# Side-chain replacements in a minibinder against a DUF1905 domain-containing protein

The target was a DUF1905 domain-containing protein from a Chloroflexota bacterium.

Target sequence: MSPSPPHRRDLSQLGPSAAVLRFSIGDYFIGVAGPRTFRGKVRYFKPETASGLAVIDIPAAVTKELGGLKQLKVKGVINGVEFTSNTMPAGGGILAVSVSKKLLDAAKLSVGDRADVEIERL

Starting binder sequence: MTKKEFKKKFKKFARKKLNLSEEDAEELAEQAFNILDSFDPDEKEYINDYVDAVKILVKEYLKEEGYEEIFGVEELEFEEEDISFLYEYLKEKI

Predicted starting complex, target first:
């Protein structure tokens, strides 16, 4: 296999875990506050019930980057569907984002499904 | 009920029942209002979820502010008479 590579040591490319995995996290924009992405599971806000308000927990690192535990308005994209919403306290030092019935329907999601979430504070 | 009226009731609850300082009661009241003000009347069946979110907020706030000496923060019970104004506020939005 001949190596005819361009020299892209600025490393927007994927590679081993050190720089490139961290570039995968920051792949889209170093130095500018932008949307944060994660995968999350749609769950009922009160897990002991089989009904009620649906939420997706926001991972602790993302919660911190959004501004901590203060309740916030947010916008983003869930499975390709744009949304605005509010955070809810989820316990355990994290926030959750509420997911309306209309948003679940538009994103073709049900409680229990995993979703790709892009989120930023408004 | 206006935001000012709500916060006055919430601060009274926080001061008397949670033994919070004026500053802590003011901050907690603001955050509790922000949760309840986001309530969508089109989803009125979720009213209890919003009240429960306020209960979680209170418990998390007490833990974060160093009330770890208070035995049973996770077991804190809310008397209906003390929190009925939360339901009153939400029902007015319906």
């Amino acid at each position: 296999m001949s190596p005819s590579p361009p020299h892209r040591r600025d490393l927007s490319q994927l590679g081993p875990s050190a720089a490139v995995l961290r570039f995968s996290i920051g792949d889209y924009f170093i130095g500018v506050a932008g949307p944060r992405t994660f995968r999350g599971k749609v769950r009922y806000f009160k897990p002991e019930t089989a009904s009620g308000l649906a939420v997706i927990d926001i991972p602790a690192a993302v919660t911190k980057e959004l501004g901590g535990l203060k309740q916030l308005k947010v916008k983003g994209v869930i499975n390709g569907v744009e949304f605005t919403s509010n955070t809810m306290p989820a316990g355990g030092g994290i926030l959750a984002v509420s997911v309306s019935k209309k948003l679940l329907d538009a994103a073709k999601l049900s409680v229990g499904d995993r979703a790709d979430v892009e989120i930023e504070r408004l | 009920m206006t935001k000012k009226e709500f916060k006055k009731k919430f601060k009274k609850f926080a001061r008397k029942k949670l033994n919070l300082s004026e500053e802590d009661a003011e901050e907690l009241a603001e955050q509790a209002f922000n949760i309840l003000d986001s309530f969508d009347p089109d989803e009125k069946e979720y009213i209890n979820d919003y009240v429960d979110a306020v209960k979680i907020l209170v418990k998390e706030y007490l833990k974060e502010e160093g009330y770890e000496e208070i035995f049973g923060v996770e077991e804190l019970e809310f008397e209906e008479e003390d929190i009925s104004f939360l339901y009153e506020y939400l029902k007015e939005k319906i």

All structures and binding outcomes described here are computed predictions, with no affinity measurements behind them.

## The middle of binder helix 3

The first candidate changed binder alanine 53 to phenylalanine, which was predicted to weaken binding. Alanine had rested against target Phe45, Met88 and Pro89. The ring kept the first two and reached Leu53, Val55 and Ser98, but binder Ile35, Ser38 and Tyr46 each lost packing despite gains elsewhere. The bulky side chain may have disturbed the surrounding fit.

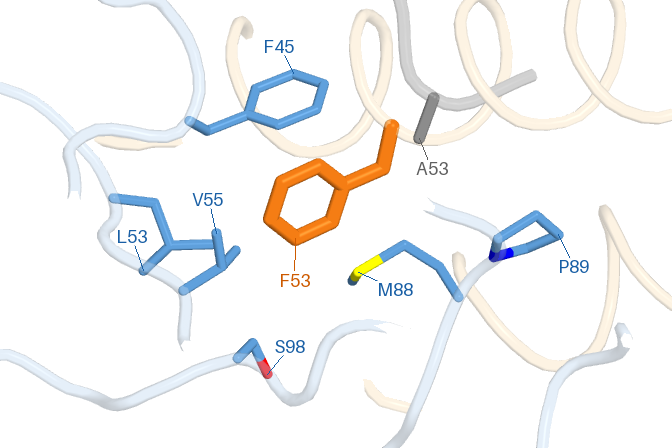
Binder alanine 53 to phenylalanine near target Phe45, Leu53 and Met88, with the old side chain gray, the new one orange and target residues blue. Dashes in these pictures mark polar contacts in a single prediction; a bond that most other predictions lack is treated as absent in the text.

Changing isoleucine 56 to valine, one turn along the helix, was predicted to improve binding. Isoleucine had touched target Phe45 and Pro89, whereas valine touched only Pro89. The shorter hydrophobic side chain perhaps let the helix settle more comfortably. This candidate became the current lead.

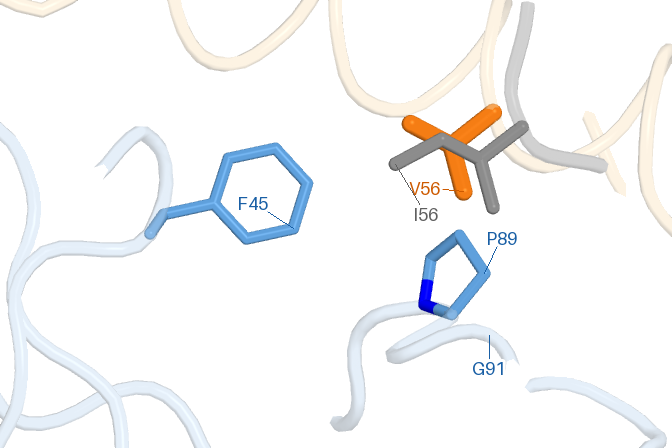
Binder isoleucine 56 to valine, beside target Phe45, Pro89 and Gly91.

## Polar contacts along helices 2 and 3

A large predicted loss followed the combination of glutamine 31 to lysine, aspartate 49 to tyrosine, tyrosine 50 to leucine and aspartate 52 to methionine. In the current lead, both aspartates formed salt bridges with target Lys46, Tyr50 lay against target Met88, and Gln31 hydrogen-bonded to the target's Gln71 backbone. The candidate could not be placed reliably. Removing both acids and putting a positive charge near target Lys70 were plausible causes.

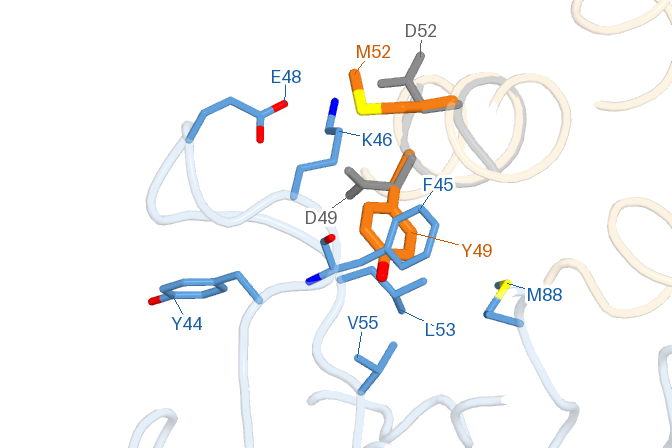
Binder aspartate 49 to tyrosine and aspartate 52 to methionine, overlaid on the earlier pose near target Phe45, Lys46 and Leu53.

Together, glutamine 31 to asparagine, serine 38 to lysine, glutamate 43 to lysine and glutamate 60 to glutamine were predicted to impair binding severely. The original residues had hydrogen-bonded, respectively, to the target's Gln71 backbone, Asn86, Lys101 backbone and Gly92 backbone. No dependable binding arrangement emerged. Added positive charge may have suited this lysine-rich surface poorly, though the individual effects were not separated.

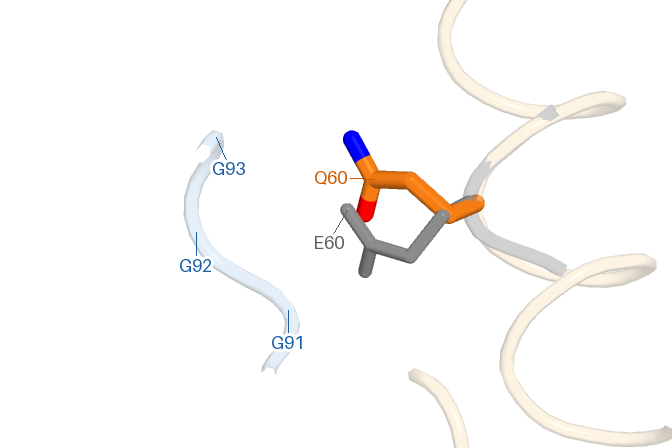
Binder glutamate 60 to glutamine, overlaid on the earlier pose beside target Gly91, Gly92 and Gly93.

The next candidate combined glutamate 27 to aspartate, tyrosine 46 to valine, aspartate 49 to phenylalanine and glutamate 60 to asparagine, and was predicted to weaken binding greatly. Binder Glu27 had paired with target Lys70, and binder Tyr46 had covered target Gly52 and Leu53. These contacts, along with those of Asp49 and Glu60, were all put at risk, and the resulting pose was too uncertain to interpret.

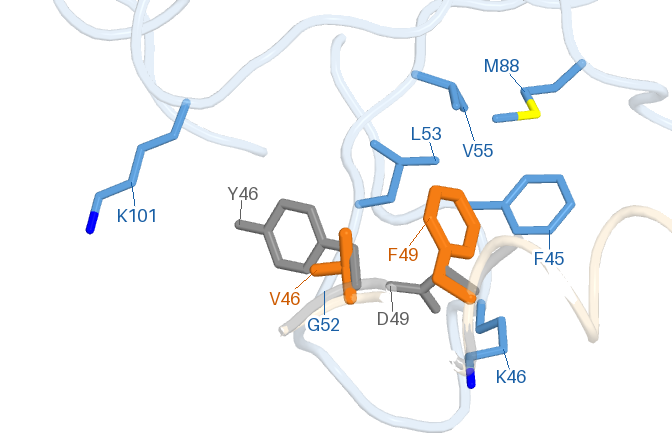
Binder aspartate 49 to phenylalanine and tyrosine 46 to valine, overlaid on the earlier pose near target Lys46, Gly52 and Leu53.

Aspartate 49 to tyrosine, made alone, also gave a large predicted loss. Besides pairing with target Lys46, the aspartate had packed against target Leu53 and hydrogen-bonded to its backbone. With tyrosine, no credible pose remained. A short carboxylate can meet a backbone amide at close range while complementing a nearby lysine, which a large neutral ring probably could not reproduce. This replacement alone could have accounted for the earlier loss that included it.

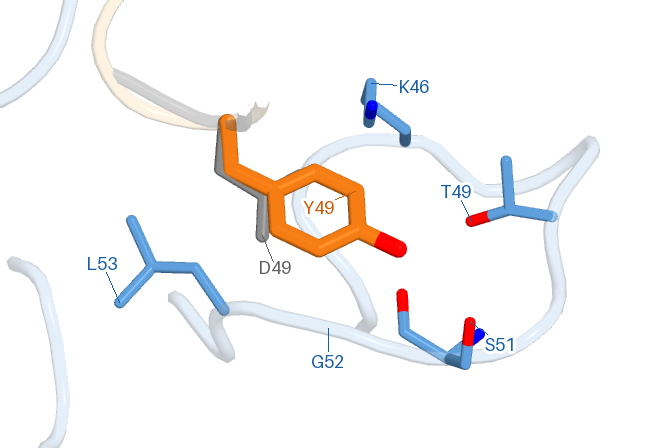
Binder aspartate 49 to tyrosine, overlaid on the earlier pose beside target Lys46, Gly52 and Leu53.

## The connecting loop and the edges of the interface

Serine 38 to isoleucine, tyrosine 46 to alanine, leucine 57 to methionine and glutamate 64 to serine were jointly predicted to impair binding. Isoleucine still touched target Asn86 but could not make serine's hydrogen bond, and alanine kept target Gly52 while losing Leu53. Methionine leaned more firmly on target Pro89, while Ser64 gave up a faint contact with target Leu69. Binder Ile35 and Tyr50 also lost packing, and the losses apparently outweighed the gains.

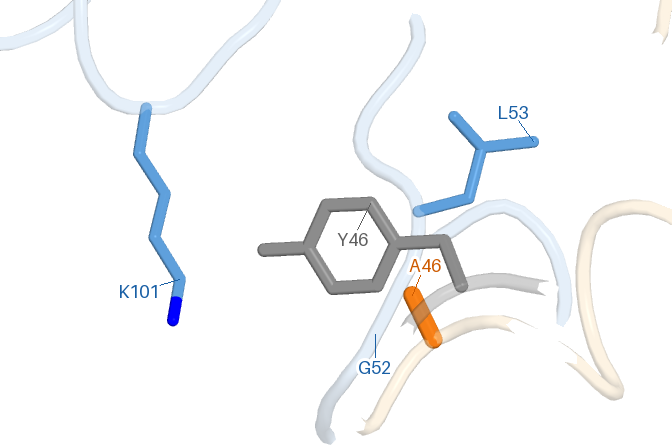
Binder tyrosine 46 to alanine, near target Gly52, Leu53 and Lys101.

Replacing phenylalanine 39 with proline left predicted binding essentially unchanged. This loop position had lacked a persistent contact, and proline reached target Ser85. Binder Asn34 and Asp37 gained hydrogen bonds to target Gln71 and Lys73, while Ser38, Glu43 and Glu60 lost contacts. The exchange seemed roughly even, and proline was not carried forward.

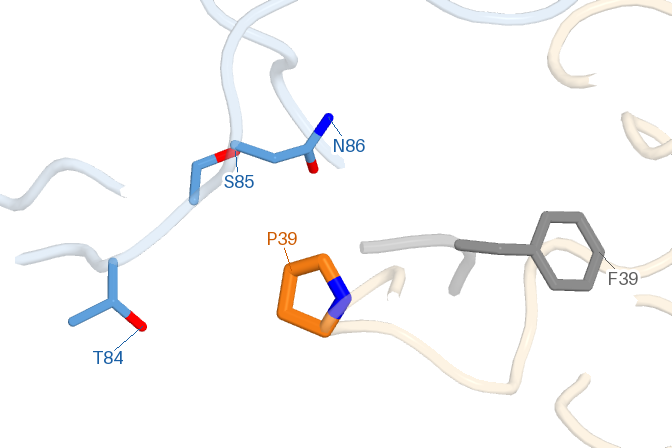
Binder phenylalanine 39 to proline near target Thr84, Ser85 and Asn86, with the old binder overlaid on the new pose.

## Helix 3 against target Phe45 and residues 88 to 91

Valine 56 to tyrosine brought a predicted loss. The ring retained target Pro89, added Ala90 and hydrogen-bonded to the Gly91 backbone, but binder Gln31 lost its packing on target Lys70 and binder Glu60 its packing on Gly91. Since valine had also outperformed isoleucine, the position appeared to favor a compact side chain over one making more contacts.

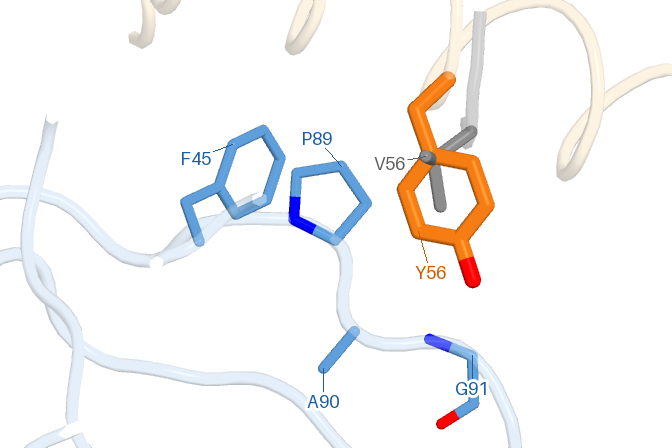
Binder valine 56 to tyrosine, beside target Pro89, Ala90 and Gly91.

Glutamine 31 to serine, aspartate 49 to leucine, alanine 53 to leucine and glutamate 60 to serine were together predicted to weaken binding sharply. The complex had no well-defined pose, so the fit of leucine against target Phe45, alanine's former partner, could not be judged. Losing the Asp49 carboxylate was again a likely contributor.

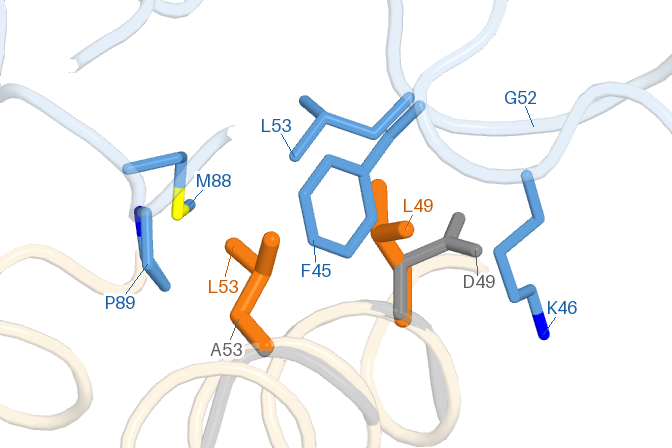
Binder aspartate 49 to leucine and alanine 53 to leucine, overlaid on the earlier pose near target Phe45, Lys46, Leu53 and Met88.

Alanine 53 to valine, tyrosine 61 to phenylalanine, glutamate 68 to aspartate and glycine 72 to proline produced a large predicted gain. In the current lead, Ala53 had touched only target Phe45, whereas valine spanned Phe45 and Met88. Binder Tyr50 left Met88, and binder Asn34 gained packing on target Gln71. Valine plausibly filled a small hydrophobic space, but the other replacements, which made no lasting target contact, may have helped through the binder's fold. All four were carried forward as the current lead.

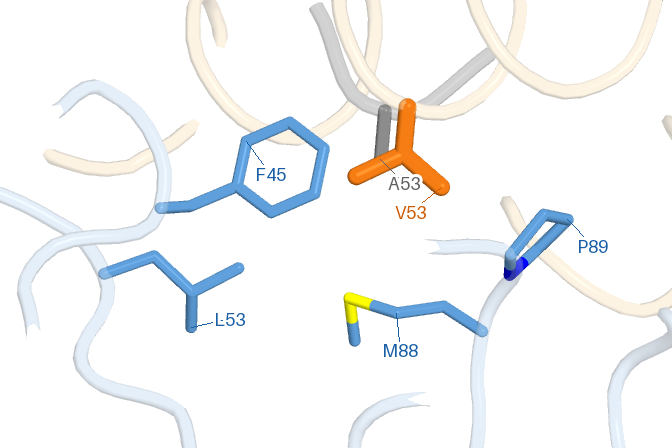
Binder alanine 53 to valine, among target Phe45, Leu53, Met88 and Pro89.

Glutamate 60 to glutamine alone was predicted to impair binding greatly. Glutamate had only grazed target Leu69 in the current lead, and glutamine packed against it, so the contacts did not explain the result. The negative charge may have mattered at longer range or within the binder.

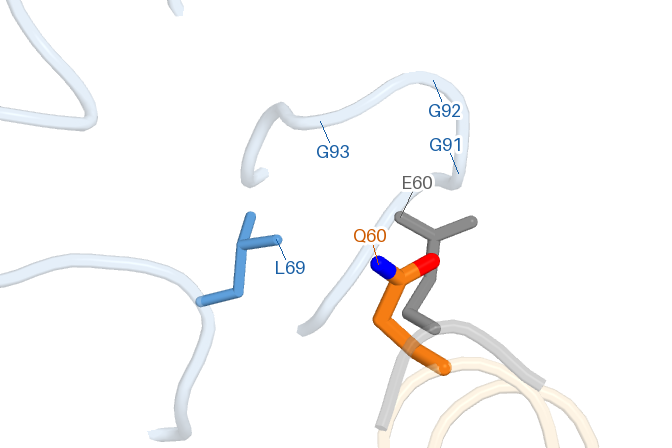
Binder glutamate 60 to glutamine, near target Leu69 and Gly91 to Gly93.

## Helix 3 against target Lys46 and Leu53

Another large predicted loss came from glutamate 43 to aspartate, aspartate 49 to proline, leucine 57 to phenylalanine and glutamate 60 to tryptophan. Of the original residues, only Asp49 had held the target firmly, at Leu53. The candidate found no reliable placement. Proline could not supply the side-chain hydrogen bond and may have distorted the helix, although the Glu60 charge was lost as well.

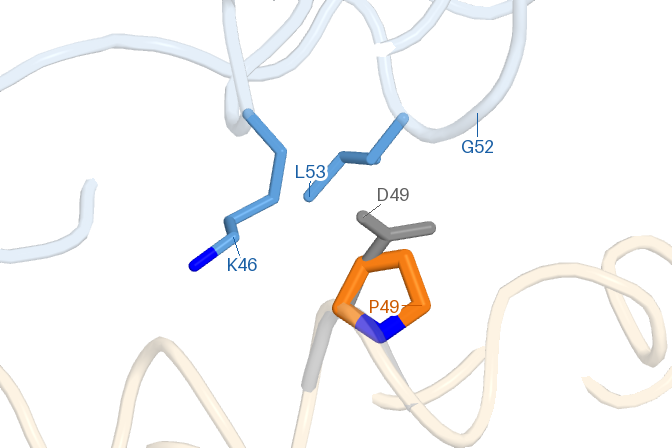
Binder aspartate 49 to proline, overlaid on the earlier pose beside target Lys46, Gly52 and Leu53.

Tyrosine 46 to glutamate, tyrosine 50 to tryptophan, valine 53 to serine and glutamate 60 to threonine were predicted to weaken binding as a group. Binder Glu46 lost target Gly52, which tryptophan now covered along with Leu53, and threonine reached target Pro89 and Ala90. Serine exchanged valine's packing on Phe45 and Met88 for a hydrogen bond to the target's Leu53 backbone. The pose shifted and binder Asp49 lost its hold on that residue, suggesting that the new contacts displaced better ones.

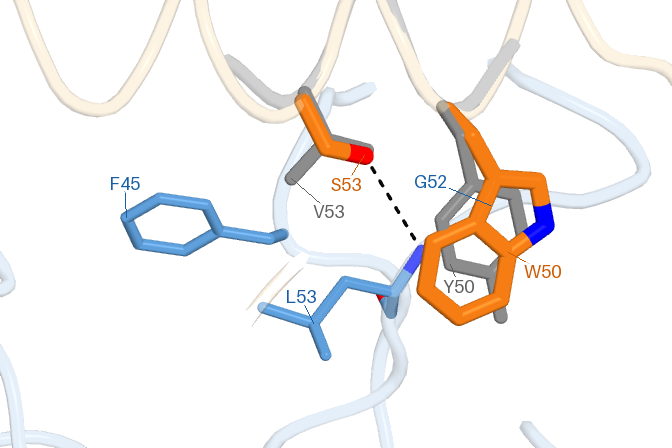
Binder valine 53 to serine and tyrosine 50 to tryptophan near target Phe45, Gly52 and Leu53, with the old binder overlaid on the new pose.

Combining glutamine 31 to leucine, valine 51 to leucine, aspartate 52 to glutamate and valine 53 to aspartate was predicted to impair binding severely. The binder adopted a different pose, with Leu31 moving from target Lys70 to Gln71 and Met88, and position 51 still away from the target. Glu52 touched target Lys46 without the salt bridge, while Asp53 left Phe45 and Met88 to hydrogen-bond to the target's Leu53 backbone. A charge at this hydrophobic site may have driven the rearrangement.

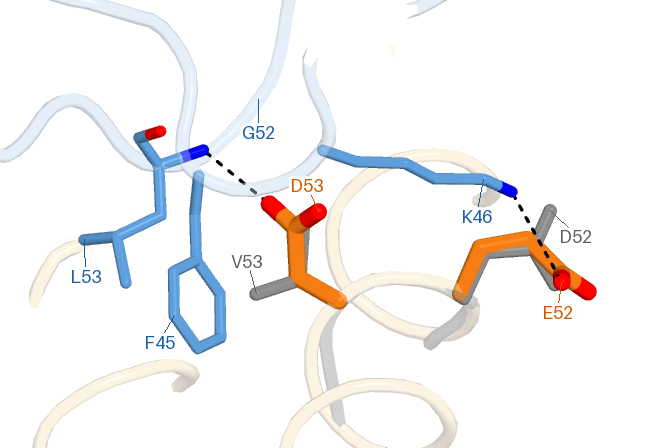
Binder valine 53 to aspartate and aspartate 52 to glutamate near target Phe45, Lys46 and Leu53, with the old binder overlaid on the new pose.

Tyrosine 50 to phenylalanine resulted in a predicted loss. Both rings packed against target Leu53, so the contacts offered no explanation for the value of the hydroxyl group.

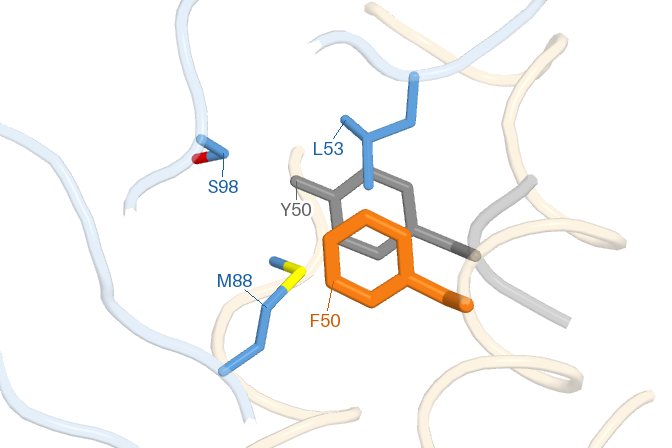
Binder tyrosine 50 to phenylalanine, near target Leu53, Met88 and Ser98.

## The complete interface

The best design carried Val53, Val56, Phe61, Asp68 and Pro72. It had a confidently modelled interface and was predicted to bind far more strongly than the starting binder.

Final binder sequence: MTKKEFKKKFKKFARKKLNLSEEDAEELAEQAFNILDSFDPDEKEYINDYVDVVKVLVKEFLKEEGYDEIFPVEELEFEEEDISFLYEYLKEKI

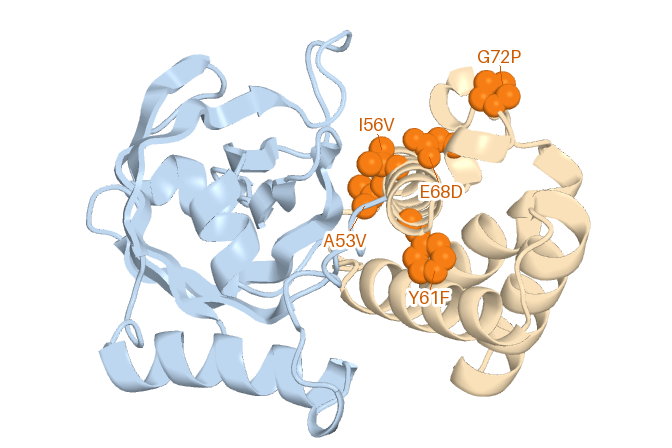
The whole final complex, with the target pale blue, the binder pale orange and side chains differing from the start shown as orange spheres.

The predictions favored an interface centered on binder helix 3: a short acid at position 49 hydrogen-bonding to the target's Leu53 backbone, aspartate at 52 pairing with target Lys46, and a small hydrophobic residue at 53 against target Phe45 and Met88. They also favored compact valine at 56, tyrosine at 50 over target Leu53, and glutamate at 60 despite its slight contact. Binder Tyr46 on target Gly52, and Gln31, Asn34 and Ile35 on target Lys70 and Gln71, completed the interface, although none was tested alone.

The predictions disfavored aromatic bulk at binder positions 49, 53 and 56 and neutralizing Glu60. Polar residues at 53 and added lysines also fared poorly, but were tried only alongside other replacements.